# Designing a minibinder for a deazaflavin-dependent oxidoreductase

The target is a nitroreductase family deazaflavin-dependent oxidoreductase from the Terrabacteria group.

Target sequence: MRQLNRGVVGRYGRLGPPAGMVLLLTTRGRRSGLEHVTPLQYEEIDGVFYVGSARGARADWFRNLVADPHVRLQVGQRQVEAEAEPITDPRRIADFFELRLGRHPRMMRLLLRAEGLPAGFDRSDLEAFASGKAVVALRPGPAASAAGLQG

Starting binder: MPETTVFEFVYEGEDITIRVRVRIVRYGGYMGVKVEMDPPQPDELKEVLRLLVYDMAPSVSEEELKEYQKRAIAAVIEENR

Every structure and binding outcome here is a computational prediction, not a measurement.

## The binder's second helix and third strand

With V to F at position 76, predicted binding comes out stronger than for the starting design. The valine, on the binder's second helix, rests against target L110. Phenylalanine reaches target R106 too, and the binder shifts, with its V48 now meeting target L111. The larger hydrophobic group probably covers this target helix more fully. This variant becomes the template, the best design so far and the base for further mutations.

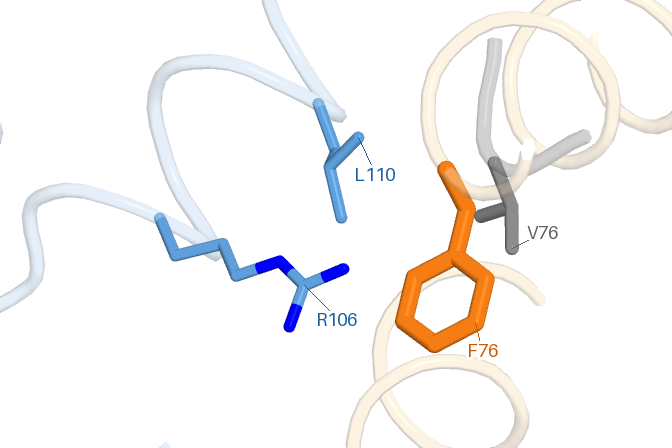
V to F at position 76, with the old side chain gray, the new one orange, and target R106 and L110 blue. These views use one predicted model apiece and draw its polar contacts as dashes; the text goes by what most predictions agree on, which may be fewer bonds.

The binder is altered by M to V at position 31 and D to S at position 43. Its predicted grip stays about as it was, so the template stands. On the third strand, valine meets target P39 just as methionine does, suggesting that a shorter hydrophobic group suffices. Position 43, on the first helix, makes no consistent target contact either way.

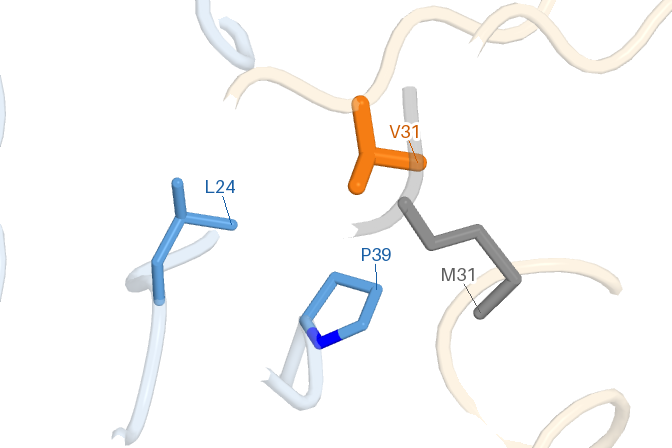
M to V at position 31, with target L24 and P39.

Once Y to L at position 68 is made, the binder is expected to grip about as tightly as the template. Both side chains lie against target E115 from the second helix. Elsewhere, binder Y27, K34 and E47 gain contacts with target Y12, L15 and P18, respectively, without evident benefit. Tyrosine stays.

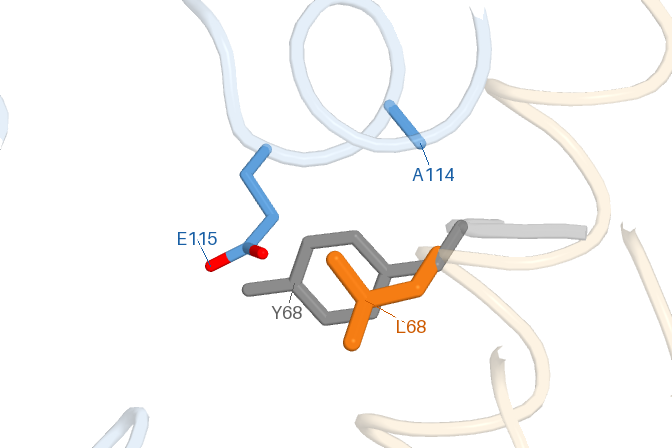
Y to L at position 68, with target A114 and E115.

## Where the helices meet

With Y to Q at position 68 and F to Q at position 76, modelled binding comes out far weaker than for the template. The original rings touch target E115 and target R106 and L110, respectively, but the variant cannot be placed reliably. Polar glutamine may cover L110 poorly, though neither mutation is tested alone. Both are dropped.

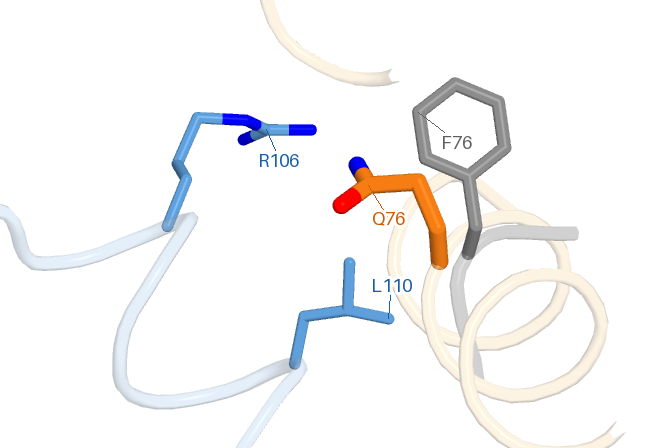
F to Q at position 76, with target R106 and L110.

The binder is altered by E to L at position 44 and A to V at position 75. Its computed grip loosens greatly. In the template, binder E44 forms a salt bridge with target R106, and binder A75 touches target R113. Leucine cannot pair charges, and branched valine suits a helix less well than alanine. Either could matter, but the variant's placement is too uncertain to tell, and neither is kept.

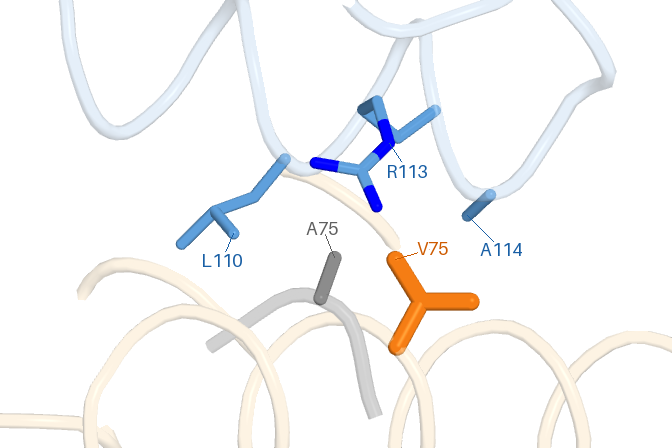
A to V at position 75, laid onto the template's pose, with target L110, R113 and A114.

Once V to Y at position 48 and L to E at position 51 are made, the binder is predicted to grip far more loosely than the template. From the first helix, both original residues meet target M107 and L111, with V48 also touching target L110 and L51 target Q41. No dependable complex emerges. A bulky ring and a charge plausibly suit this largely hydrophobic patch poorly, and the pair is discarded.

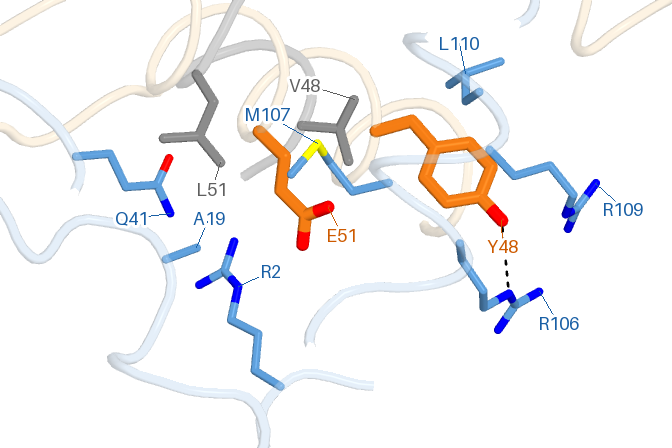
V to Y at position 48 and L to E at position 51, with target residues including Q41, M107 and L110.

## Around the helical core

With Y to M at position 30 and F to E at position 76, predicted binding falls far below the template's. Binder Y30, on the third strand, only grazes target Y12 and L24, while binder F76 covers target R106 and L110. Putting a charge beside L110 may be costly, but without a trustworthy structure the two effects remain entangled. The template is retained.

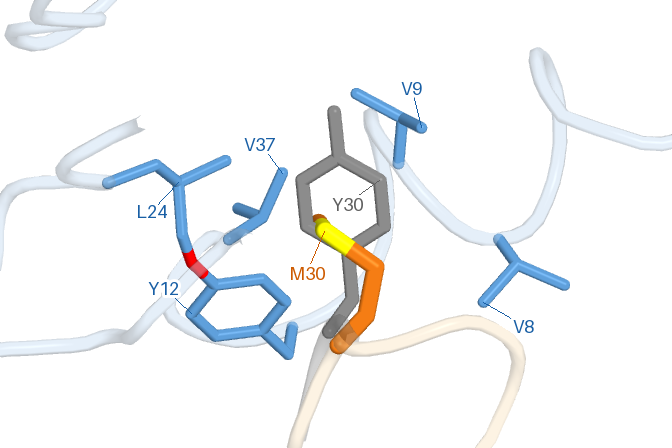
Y to M at position 30, laid onto the template's pose, with target residues including Y12 and L24.

The binder receives Y to I at position 30 and A to Y at position 72. Its modelled grip is much loosened, and both are set aside. Like Y30, binder A72 makes only light contact, brushing target L110 and A114 from the second helix. There may be no room there for tyrosine, or the ring at 30 may matter more than it appears to. The variant's uncertain placement leaves this open.

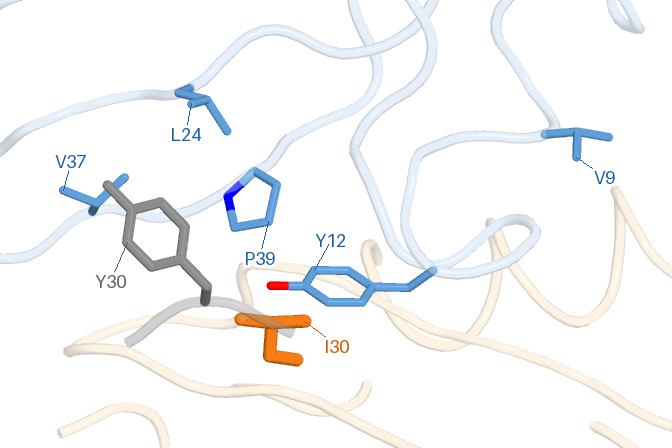
Y to I at position 30, with target residues including Y12, L24 and P39.

Once E to L at position 47 and M to F at position 56 are made, the binder is expected to hold far more loosely than the template. Both sit on the first helix, where E47 has no regular target partner and M56 rests on target E115. A rigid ring might fit worse than flexible methionine, but there is no reliable complex to show it. The variant is dropped.

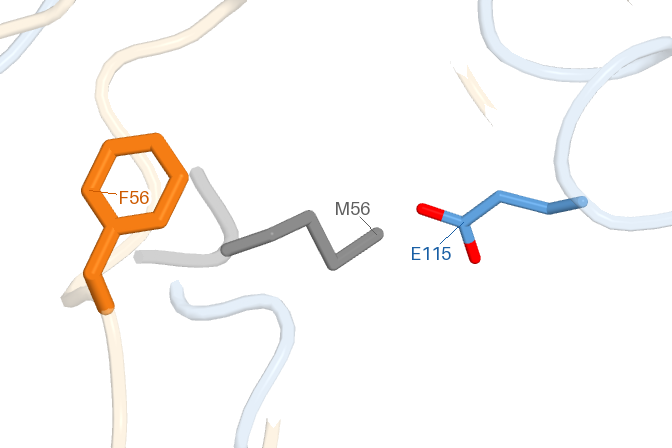
M to F at position 56, with target E115.

With G to Y at position 29 and D to L at position 55, computed binding comes out about equal to the template's. The loop glycine skims target V37 and P39, whereas tyrosine lies against target L24, V37 and Q74. On the first helix, leucine touches target L111 and removes a negative charge near target E115, but forfeits aspartate's hydrogen bond to target Q41. Gains and losses may cancel, and the template stands.

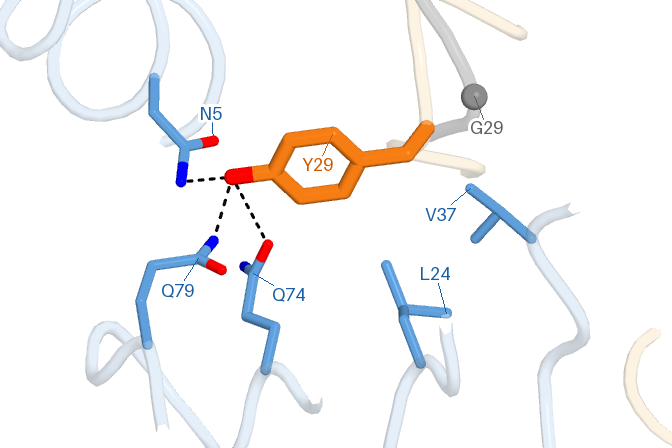
G to Y at position 29, with the old binder laid onto the new pose near target L24, V37 and Q74.

The binder is altered by E to D at position 47. Its predicted grip is essentially unchanged. Aspartate keeps the charge on a shorter side chain, and neither residue consistently reaches the target, so there is probably little to gain or lose. The mutation is not adopted.

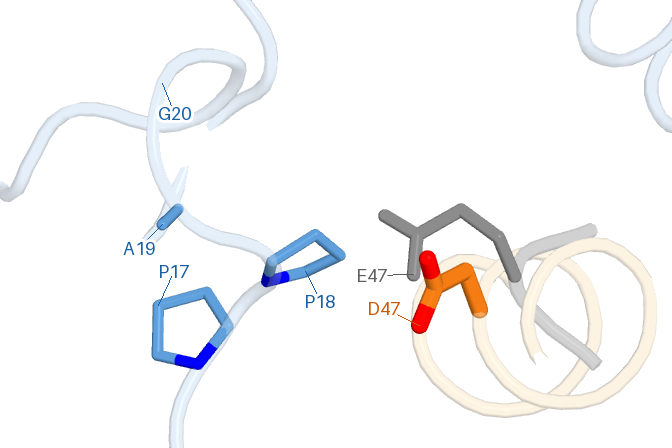
E to D at position 47, with target P17, P18, A19 and G20.

## The second helix and the target's arginines

Once Y to W at position 68 and A to F at position 75 are made, the binder is predicted to grip more loosely than the template. Position 68 still touches target E115, position 75 still touches target R113, and both larger side chains add target A114. These contacts do not explain the decline, although crowding is possible. Neither mutation is kept.

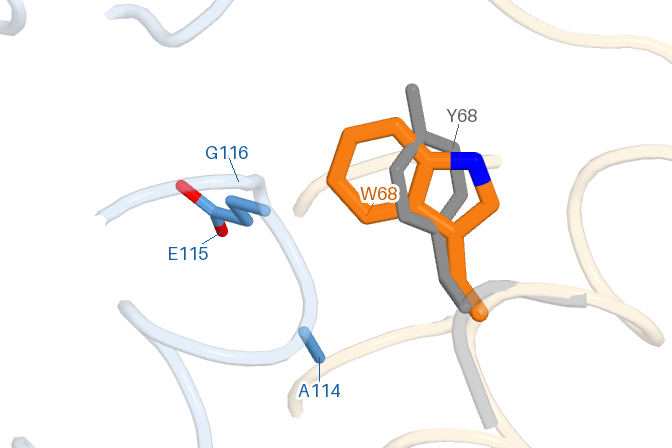
Y to W at position 68, with target A114, E115 and G116.

With E to W at position 79, modelled binding comes out weaker than for the template. Glutamate forms salt bridges with target R106 and R109. Tryptophan lies against both arginines and target L110, and the binder shifts. The added surface apparently fails to repay the lost charge pairing, so glutamate stays.

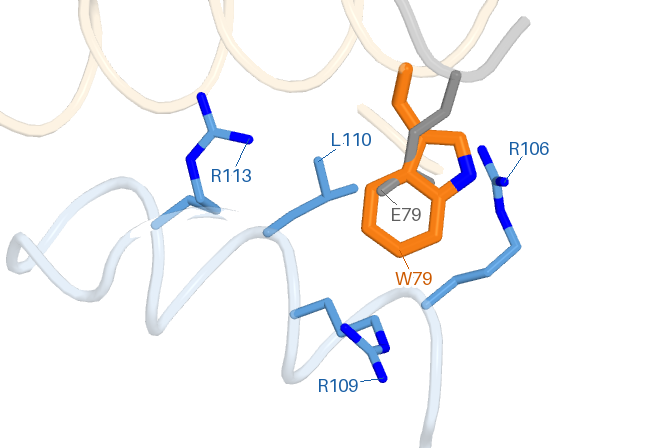
E to W at position 79, with target R106, R109, L110 and R113.

The binder takes N to L at position 80. Its computed grip remains much as it was. Asparagine's hydrogen bond to target R106 gives way to a glancing touch, while binder V33 gains a backbone hydrogen bond with target L15. The lost bond may be dispensable or compensated. The template is unchanged.

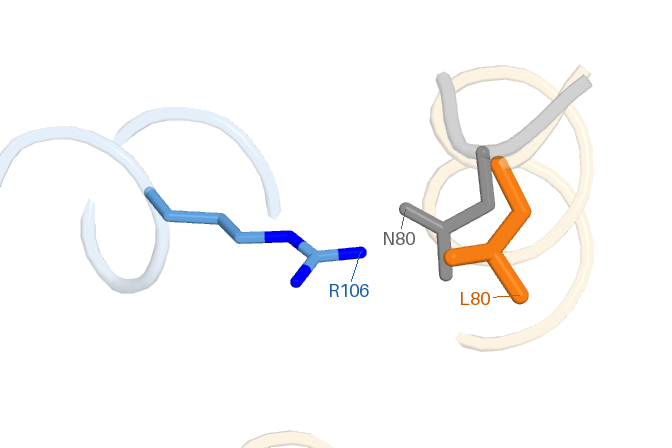
N to L at position 80, with target R106.

## The target's proline-containing loop and the helical contacts

Once R to E at position 23 and E to L at position 47 are made, the binder is expected to grip more tightly than the template. Neither original residue has a lasting target contact. Now binder E23, on the second strand, brushes target Y12, and binder L47 settles against target P18 and M21. Binder P2 also meets target V8, while binder V33 and K34 engage target L15.

Leucine suits those nonpolar partners, but the credit belongs to the pair, which enters the template. Since the same leucine appears in the earlier variant with phenylalanine at 56, that ring becomes the likelier cause of the earlier loss.

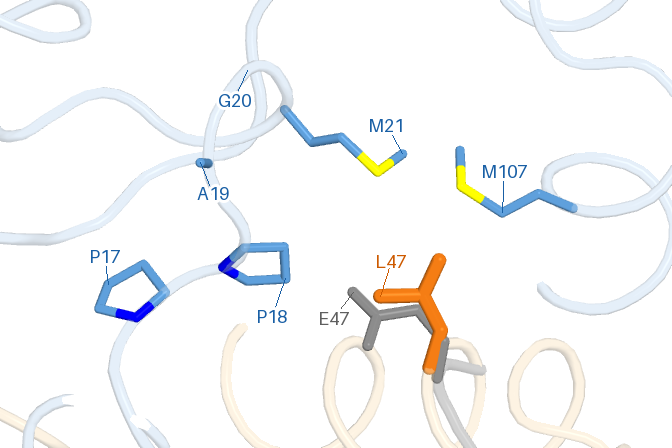
E to L at position 47, with target residues including P18, M21 and M107.

With R to P at position 71, predicted binding comes out about level with the new template. Arginine, on the second helix, touches target A114 and hydrogen-bonds to its backbone, whereas proline only skims target R113 and A114. Elsewhere, binder P2 and M56 lose contacts, binder Y54 and A57 gain them, and binder E64 forms a salt bridge with target R55. This rearrangement may offset the lost bond and proline's usual cost in a helix. Arginine stays.

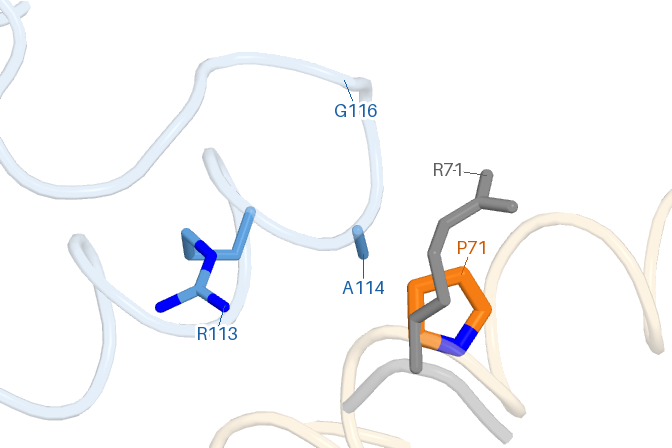
R to P at position 71, with target R113, A114 and G116.

The binder is altered by V to I at position 33. Its modelled grip is thereby tightened. Both third-strand residues make the same backbone hydrogen bond with target L15, so that contact does not explain the gain. The effect may be indirect, since binder M31 now meets target P39 and binder M56 meets target A54. Isoleucine joins the template.

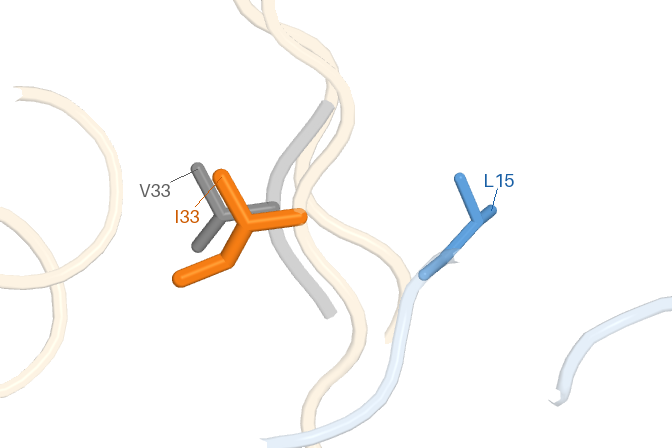
V to I at position 33, with target L15.

Once V to Y at position 48 is made, the binder is predicted to grip far more loosely than the template. Valine contacts target M107, L110 and L111, and tyrosine keeps only M107 and L110. Binder L51 also loses target L111, and binder F76 loses target R106, as though the ring wedges the helices apart. Tyrosine is therefore damaging even without glutamate at 51, and valine is retained.

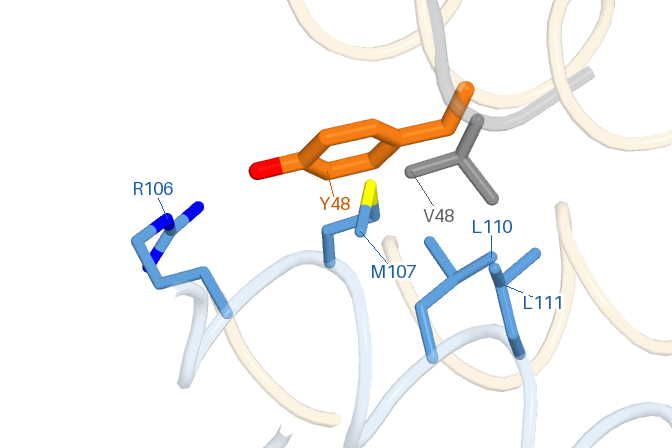
V to Y at position 48, with target R106, M107, L110 and L111.

With K to M at position 34 and R to F at position 50, computed binding comes out far weaker than for the template. Methionine preserves the third strand's side-chain contact with target L15. On the first helix, phenylalanine touches target G16 and P17 but cannot replace arginine's hydrogen bond to the G16 backbone. Binder I33 loses its backbone bond to target L15, and binder Y30 and Y54 lose target Y12 and V22, respectively. Arginine may anchor this region, though the lysine's role cannot be separated. Neither mutation is kept.

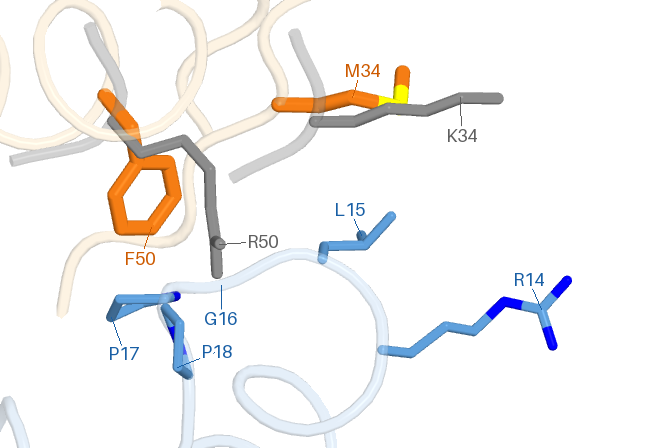
R to F at position 50 and K to M at position 34, with target R14 through P18.

## What this target wants from a binder

The best design carries R to E at position 23, V to I at position 33, E to L at position 47 and V to F at position 76. It is predicted to bind far better than the start, with a confidently modelled interface.

Final binder: MPETTVFEFVYEGEDITIRVRVEIVRYGGYMGIKVEMDPPQPDELKLVLRLLVYDMAPSVSEEELKEYQKRAIAAFIEENR

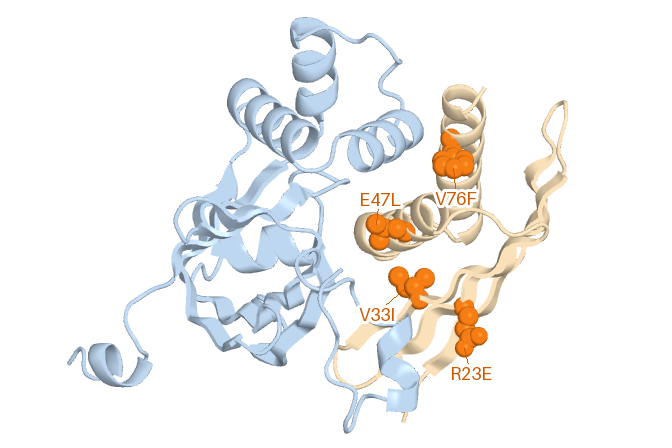
The final complex, with the target pale blue, the binder pale orange and side chains that differ from the start as orange spheres.

The predictions favor a closely fitted hydrophobic core against target M107, L110 and L111: compact valine at binder position 48, leucines at 51 and 52, and phenylalanine at 76. Around it, binder glutamates 44, 78 and 79 pair with the target's arginines, with the clearest evidence at 79.

Along target Y12 to M21, they favor isoleucine at binder position 33 and leucine at 47 together with glutamate at 23. They also favor keeping binder Y30, K34 and R50, although these are only changed in paired mutations. Binder positions 31, 43, 71 and 80 tolerate the substitutions tried, and 68 accepts leucine.

The predictions argue against tyrosine at binder position 48 and against trading the salt bridges at 79 for an aromatic ring. Less directly, they disfavor polar or charged replacements at 51 and 76, and bulky rings at 56, 72 and 75. Added bulk appears to help only where it fits without displacing the packing and polar bonds already there.